Side-chain replacements in an antibody Fv modelled against a DUF4352 domain-containing protein

The target is a DUF4352 domain-containing protein from a Vulcanimicrobiota bacterium.

Target sequence: MRLPSWLAAFGLGFAFFGMSPSPGAAWTEAGAAPKATAEGGSHQLNALQGCMNQWLFNGVWRVKVLKVESITKEFVNYPGYGVTIQVRNGSKKTTSMPYTGVADGGTLVLDDGNTLELDTEPMIAWHPYFYKDLPPSAGFTFTLDYYLPNKPDSVPKPQKWLLEVDPKKEGTTAPRYTTAEPSVRVDLRCDKGA

Starting Fv (heavy-chain residues prefixed H:, light-chain L:, each numbered sequentially): VH: EVQLQQSGAELARPGASVKLSCKASGYTFTDYYMQWVKQRPGQGLEWIGAIWAEADFTRYIQNFKGKATLTADKSSSTAYMQLSSLASEDSAVYYCARGIARHGISAMAYWGQGTSVTVSS VL: DIVMTQSPASLSMAIGEKVTIRCITSTDVKNYLNWYQQKPGEPPKLLISEKNNRLPGVPSRFSSSGYGTDFVFTIENMLSEDVADYYCLQTYSLPSTFGGGTKLEIK

All structures, and all effects on binding, come from a model's assessment of the interface and are computed, not measured.

Round 1 applies H:Trp52→Tyr/H:Ala101→Val/L:Ser96→Leu to the starting Fv, and the modelled interaction gets stronger. In CDR-H2, tryptophan lies against target Ala125, Tyr129 and Phe142, whereas the smaller tyrosine keeps only Ala125. H:His103 of CDR-H3 picks up Phe142 and hydrogen bonds to the backbone at Ala125 and Thr143, perhaps using the vacated space. H:Val101 rests on target Lys73 as alanine did, and L:Leu96 has no lasting contact. Credit cannot be divided, and all three replacements enter the parent, the best design so far.

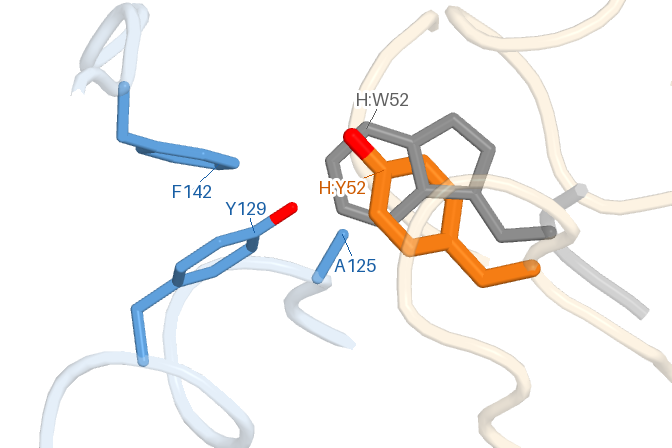
H:Trp52→Tyr beside target Ala125, Tyr129 and Phe142, with the old side chain gray, the new one orange and target residues blue. In every panel, a dashed line is a polar contact in that particular model; the description keeps to bonds found in a majority of the models.

With H:Ile100→Thr/H:Gly104→Thr in round 2, computed binding goes up. Both sit in CDR-H3. Isoleucine spans target Lys73, Phe75 and Val76, while threonine retains only Phe75. H:Thr104 turns a glancing contact into packing on target Ile124 and a hydrogen bond to the Met123 backbone. This hold may outweigh the loss of L:Glu50's salt bridge to Lys73 and L:Asn53's hydrogen bonds. Both replacements are kept.

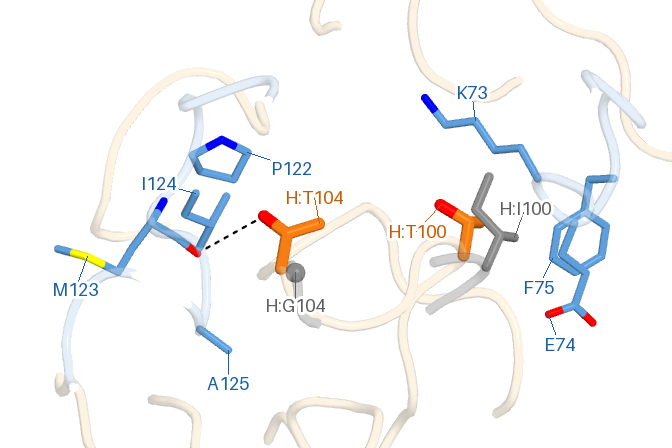
H:Ile100→Thr/H:Gly104→Thr with target Lys73 to Phe75 and Pro122 to Ala125.

Round 3, H:Arg102→Tyr/H:Thr104→Ala/L:Tyr92→Leu, gives a much poorer predicted binder. The model cannot place the Fv reliably, so only the old contacts are informative. H:Arg102 forms salt bridges with target strand residues Glu69 and Asp145, which neutral tyrosine cannot do. Alanine lacks the hydroxyl and bulk that H:Thr104 offers Met123 and Ile124, and L:Tyr92 had rested on Glu121. The lost charge is a plausible but untested cause, and the parent stays.

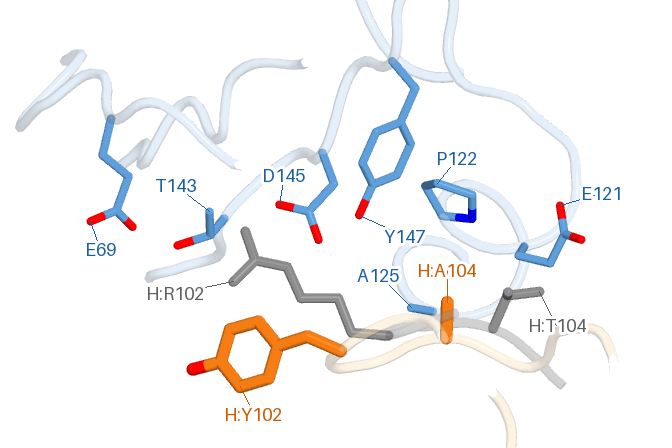
H:Arg102→Tyr/H:Thr104→Ala with target Glu69, Asp145 and nearby residues.

In round 4, H:Tyr52→Leu/H:Thr100→Phe underperforms in silico and is dropped. Leucine gives up the tyrosine's contact with target Ala125 and merely grazes Phe142, suggesting that a ring fits this helix better. H:Phe100 meets only Phe75, as threonine does, so its bulk reaches no new partner. L:Asn53 also leaves target Val76.

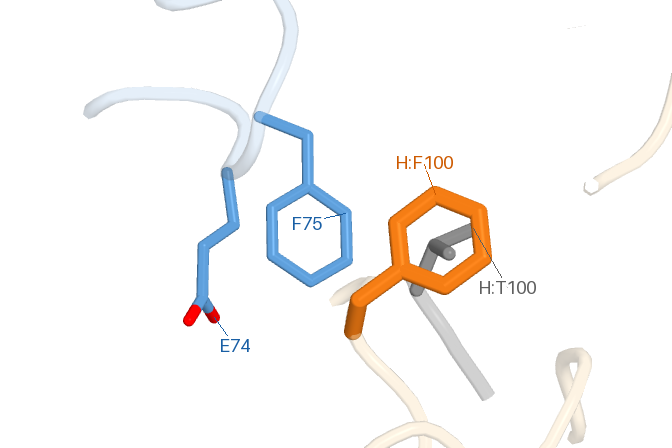
H:Thr100→Phe beside target Glu74 and Phe75.

Round 5 tests H:Ile105→Val/L:Leu55→Phe, and the modelled interaction gets weaker. H:Val105 preserves the main-chain hydrogen bond with target Met123, and L:Phe55 in CDR-L2 lies on Phe75 as leucine does. Nearby, H:Tyr110 stops packing on target Glu74 and L:Asn53 on Val76, so the larger ring may crowd this loop. Neither replacement is retained.

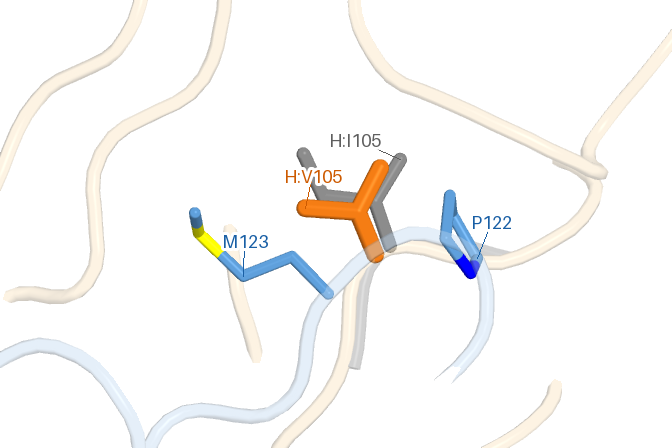
H:Ile105→Val beside target Pro122 and Met123.

After H:Glu54→His/H:Phe57→Leu/L:Thr91→Gln in round 6, computed binding goes down sharply. H:Leu57 still meets target Pro128, but without the flat aromatic face that suits a proline ring. The faint contacts of H:Glu54 with Tyr129 and L:Thr91 with Pro122 disappear. The Fv shifts, costing H:His103 its hydrogen bond to target Asp145 and L:Tyr92 its contact with Glu121. The parent is unchanged.

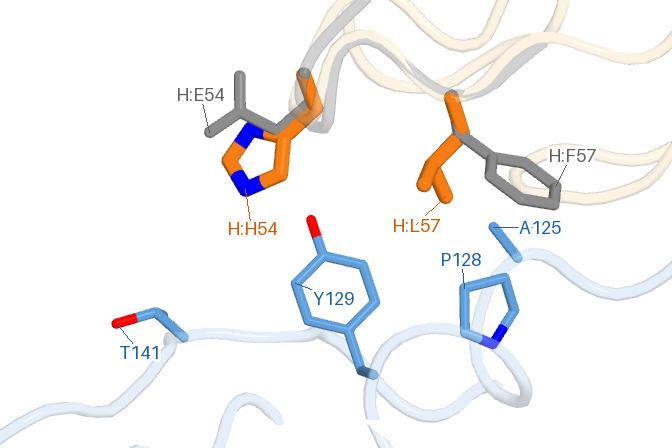
H:Glu54→His/H:Phe57→Leu near target Ala125, Pro128 and Tyr129, with the old binder overlaid on the new pose.

The round 7 variant, L:Asn52→Gly/L:Thr91→Asp, outperforms the parent in silico. In CDR-L3, threonine only brushes target Pro122, whereas aspartate pairs its negative charge with target Arg2, adding packing and a backbone hydrogen bond. Neither residue at L:52 holds the target. The pose moves, so that H:Arg59 bonds to the Pro122 backbone and H:Thr104 and H:Ile105 settle on Met123, while H:His103 loses its bond to Asp145. The gain may reflect this reseating as much as the salt bridge. Both replacements join the parent.

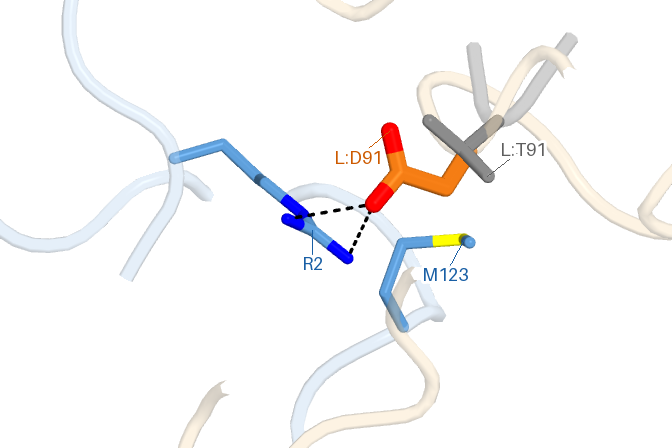
L:Thr91→Asp with target Arg2 and Met123.

Round 8, H:Val101→Thr/H:Ser106→Asp/L:Asp91→Thr, leaves computed binding about level. Polar H:Thr101 only skims target Lys73, on which valine packs. H:Asp106 loses serine's faint touch on Arg2, and L:Thr91 gives up that arginine too. The pose shifts, and the L:Glu50 salt bridge to Lys73, present again in the parent, breaks. The contacts do not explain the tie, which suggests that the L:Asp91 pairing is dispensable in this combination. The parent is retained.

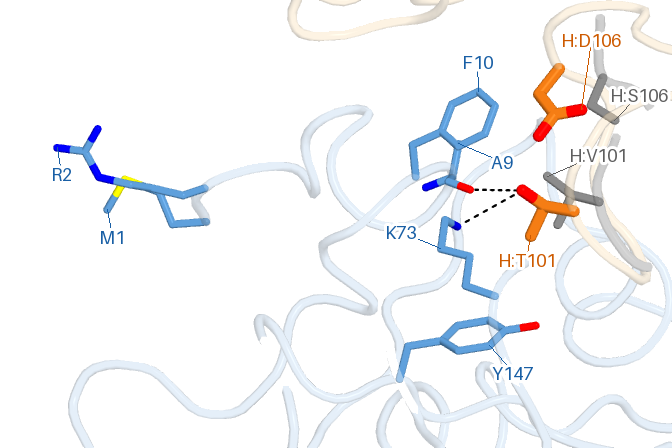
H:Val101→Thr/H:Ser106→Asp with target Arg2, Lys73 and Tyr147.

In round 9, L:Ser93→Glu/L:Leu96→Asp is far inferior by the score and is discarded. Both original CDR-L3 residues lie at the edge of target Met123. The Fv now adopts a different pose, with L:Glu93 grazing Ser5 and L:Asp96 holding nothing. Added negative charge may be poorly tolerated beside the nonpolar methionine.

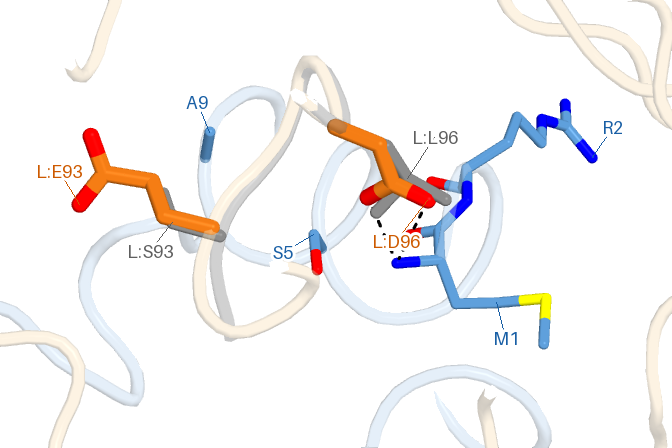
L:Ser93→Glu/L:Leu96→Asp near target Arg2 and Ser5, with the old binder overlaid on the new pose.

Round 10 introduces H:Phe57→Val/H:Arg59→Met, and the modelled interaction gets much weaker. Phenylalanine covers target Pro128 and Tyr129, but valine reaches only the proline. Methionine packs on Met123 yet cannot donate arginine's hydrogen bond to the Pro122 backbone. In the shifted pose, H:Thr104 trades packing on Met123 for a bond to its backbone. Together with round 6, this suggests a preference for a ring at H:57. The parent stands.

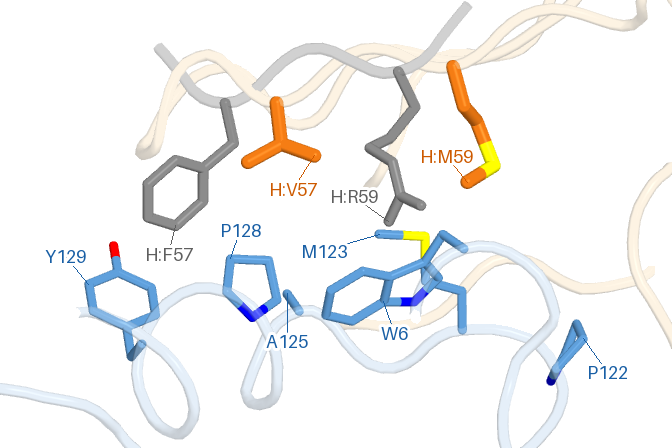
H:Phe57→Val/H:Arg59→Met with target Pro122, Met123, Pro128 and Tyr129.

H:Tyr52→Leu/H:Thr104→Ser, in round 11, makes a much poorer predicted binder and is set aside. Leucine again leaves target Ala125. Serine hydrogen bonds to the Met123 backbone but no longer packs on that residue, probably for want of threonine's methyl group. As the Fv moves, H:Phe57 loses Tyr129 and H:Arg59 loses Pro122, although H:His103 recovers its bond to Asp145.

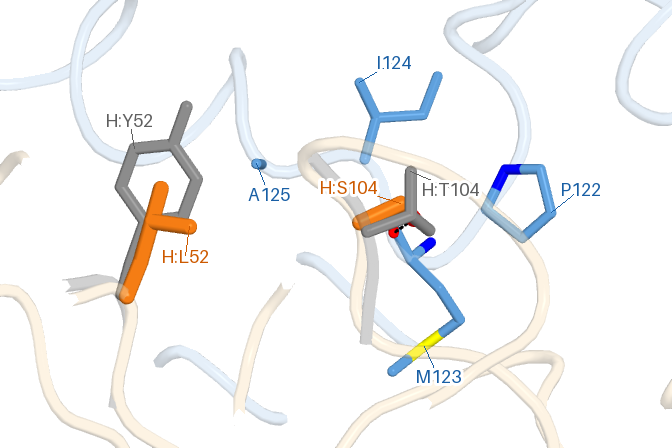
H:Tyr52→Leu/H:Thr104→Ser beside target Pro122 to Ala125, with the old binder overlaid on the new pose.

With H:Ala107→Gly/L:Glu50→Asp/L:Lys51→Arg in round 12, computed binding goes down steeply, and no dependable pose emerges. In the parent, L:Glu50 of CDR-L2 pairs with target Lys73, L:Lys51 just reaches Pro149, and H:Ala107 has no stable contact. The shorter acid may miss the lysine and glycine may loosen CDR-H3, but neither idea can be checked. None of the three is kept.

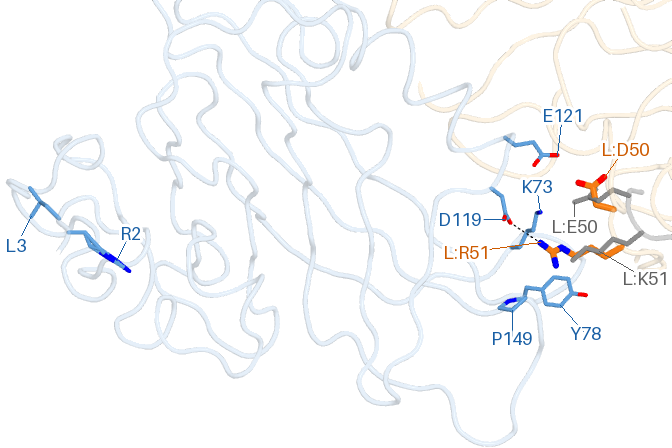
L:Glu50→Asp/L:Lys51→Arg with target Lys73, Tyr78 and Pro149.

Round 13, H:Thr100→Leu/L:Glu50→Asp, is inferior by the score. Leucine, like threonine, touches only target Phe75. Aspartate keeps the charge but loses the Lys73 salt bridge, consistent with insufficient reach. The pose shifts, and H:Arg59, H:Val101 and L:Asn53 release Pro122, Lys73 and Val76, respectively. New packing by H:Thr104 and L:Tyr32 apparently does not compensate, and the parent remains.

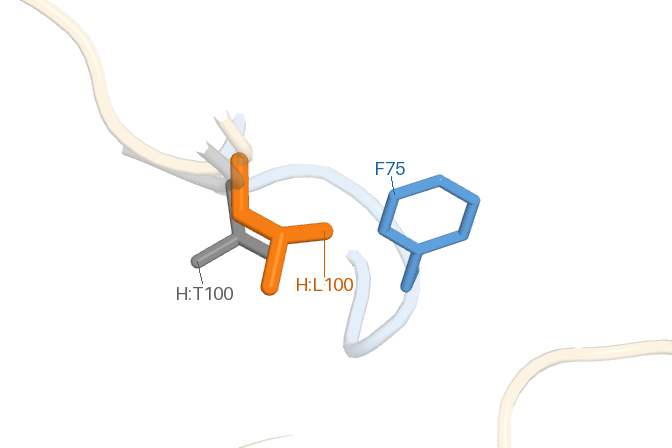
H:Thr100→Leu against target Phe75.

In round 14, H:Tyr52→Leu/L:Asp91→Thr underperforms in silico and is not adopted. Leucine scarcely reaches target Ala125, and threonine lets go of Arg2. The shifted Fv gains contacts at Asp145 and Ile124 but loses others at Pro122, Met123 and Lys73. Since the same L:91 reversion was tolerated in round 8, the missing tyrosine ring is the likelier cause.

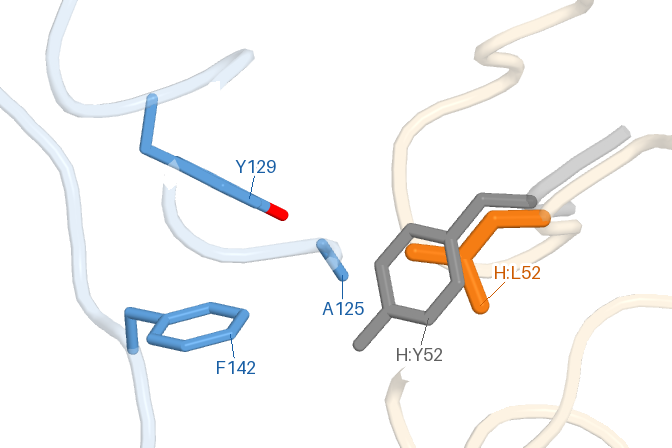
H:Tyr52→Leu with target Ala125, Tyr129 and Phe142.

Round 15 combines H:Tyr52→Leu/H:Val101→Ala/L:Leu94→Phe, and the modelled interaction gets far weaker. Each replacement reduces nonpolar contact: H:Leu52 only brushes target Ala125, H:Ala101 leaves Lys73, and the bulkier L:Phe94 hardly meets Met123, on which leucine packs. The pose shifts, and gains by H:Arg102 and H:His103 at Asp145 and Thr143 seem not to offset these losses. The parent is kept.

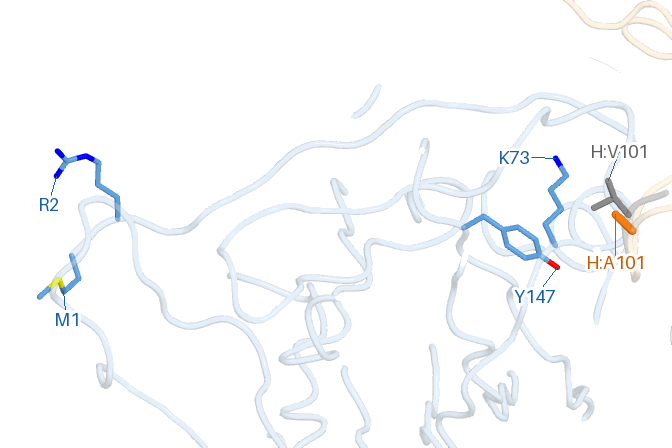
H:Val101→Ala beside target Lys73 and Tyr147.

The best design overall is that of round 7, a far better predicted binder than the starting Fv, with a confidently modelled interface. It carries H:Trp52→Tyr/H:Ile100→Thr/H:Ala101→Val/H:Gly104→Thr/L:Asn52→Gly/L:Thr91→Asp/L:Ser96→Leu.

Final sequence: VH: EVQLQQSGAELARPGASVKLSCKASGYTFTDYYMQWVKQRPGQGLEWIGAIYAEADFTRYIQNFKGKATLTADKSSSTAYMQLSSLASEDSAVYYCARGTVRHTISAMAYWGQGTSVTVSS VL: DIVMTQSPASLSMAIGEKVTIRCITSTDVKNYLNWYQQKPGEPPKLLISEKGNRLPGVPSRFSSSGYGTDFVFTIENMLSEDVADYYCLQDYSLPLTFGGGTKLEIK

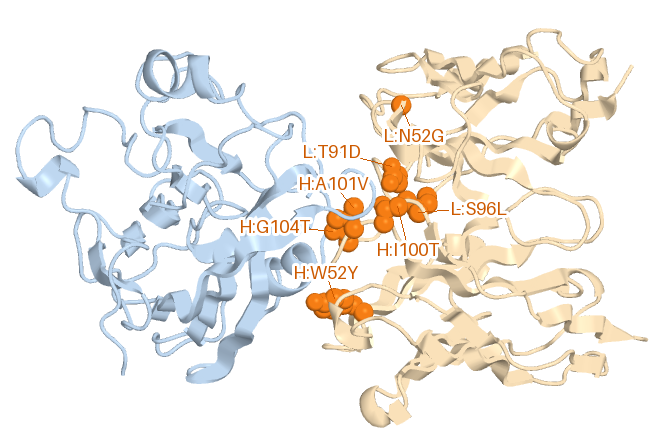
The final complex, with the target pale blue, the binder pale orange and side chains that differ from the start as orange spheres.

Although no replacement was tested alone, the predictions favor aromatic rings at H:33, H:52 and H:57 over target Ala125, Pro128 and Tyr129, with tyrosine preferred at H:52. Around target Met123, they favor threonine at H:104 and aliphatic side chains at H:105 and L:94, with H:Arg59 bonding to the Pro122 backbone and H:His103 bridging Ala125 and Phe142. Target Phe75 is enclosed by H:Thr100, H:Ala109, H:Tyr110, L:Leu55 and L:Pro56, and extra bulk at H:100 or L:55 brings no predicted benefit. Charges are complementary: H:Arg102 faces Glu69 and Asp145, H:Arg98 faces Glu74, and L:Glu50 faces Lys73, on which H:Val101 also rests. L:Asp91 pairs with Arg2, though its contribution is less certain. The predictions disfavor combinations that put aliphatic residues at H:52 or H:57, shrink H:104, neutralize H:102, shorten the acid at L:50, or add acids at L:93 and L:96.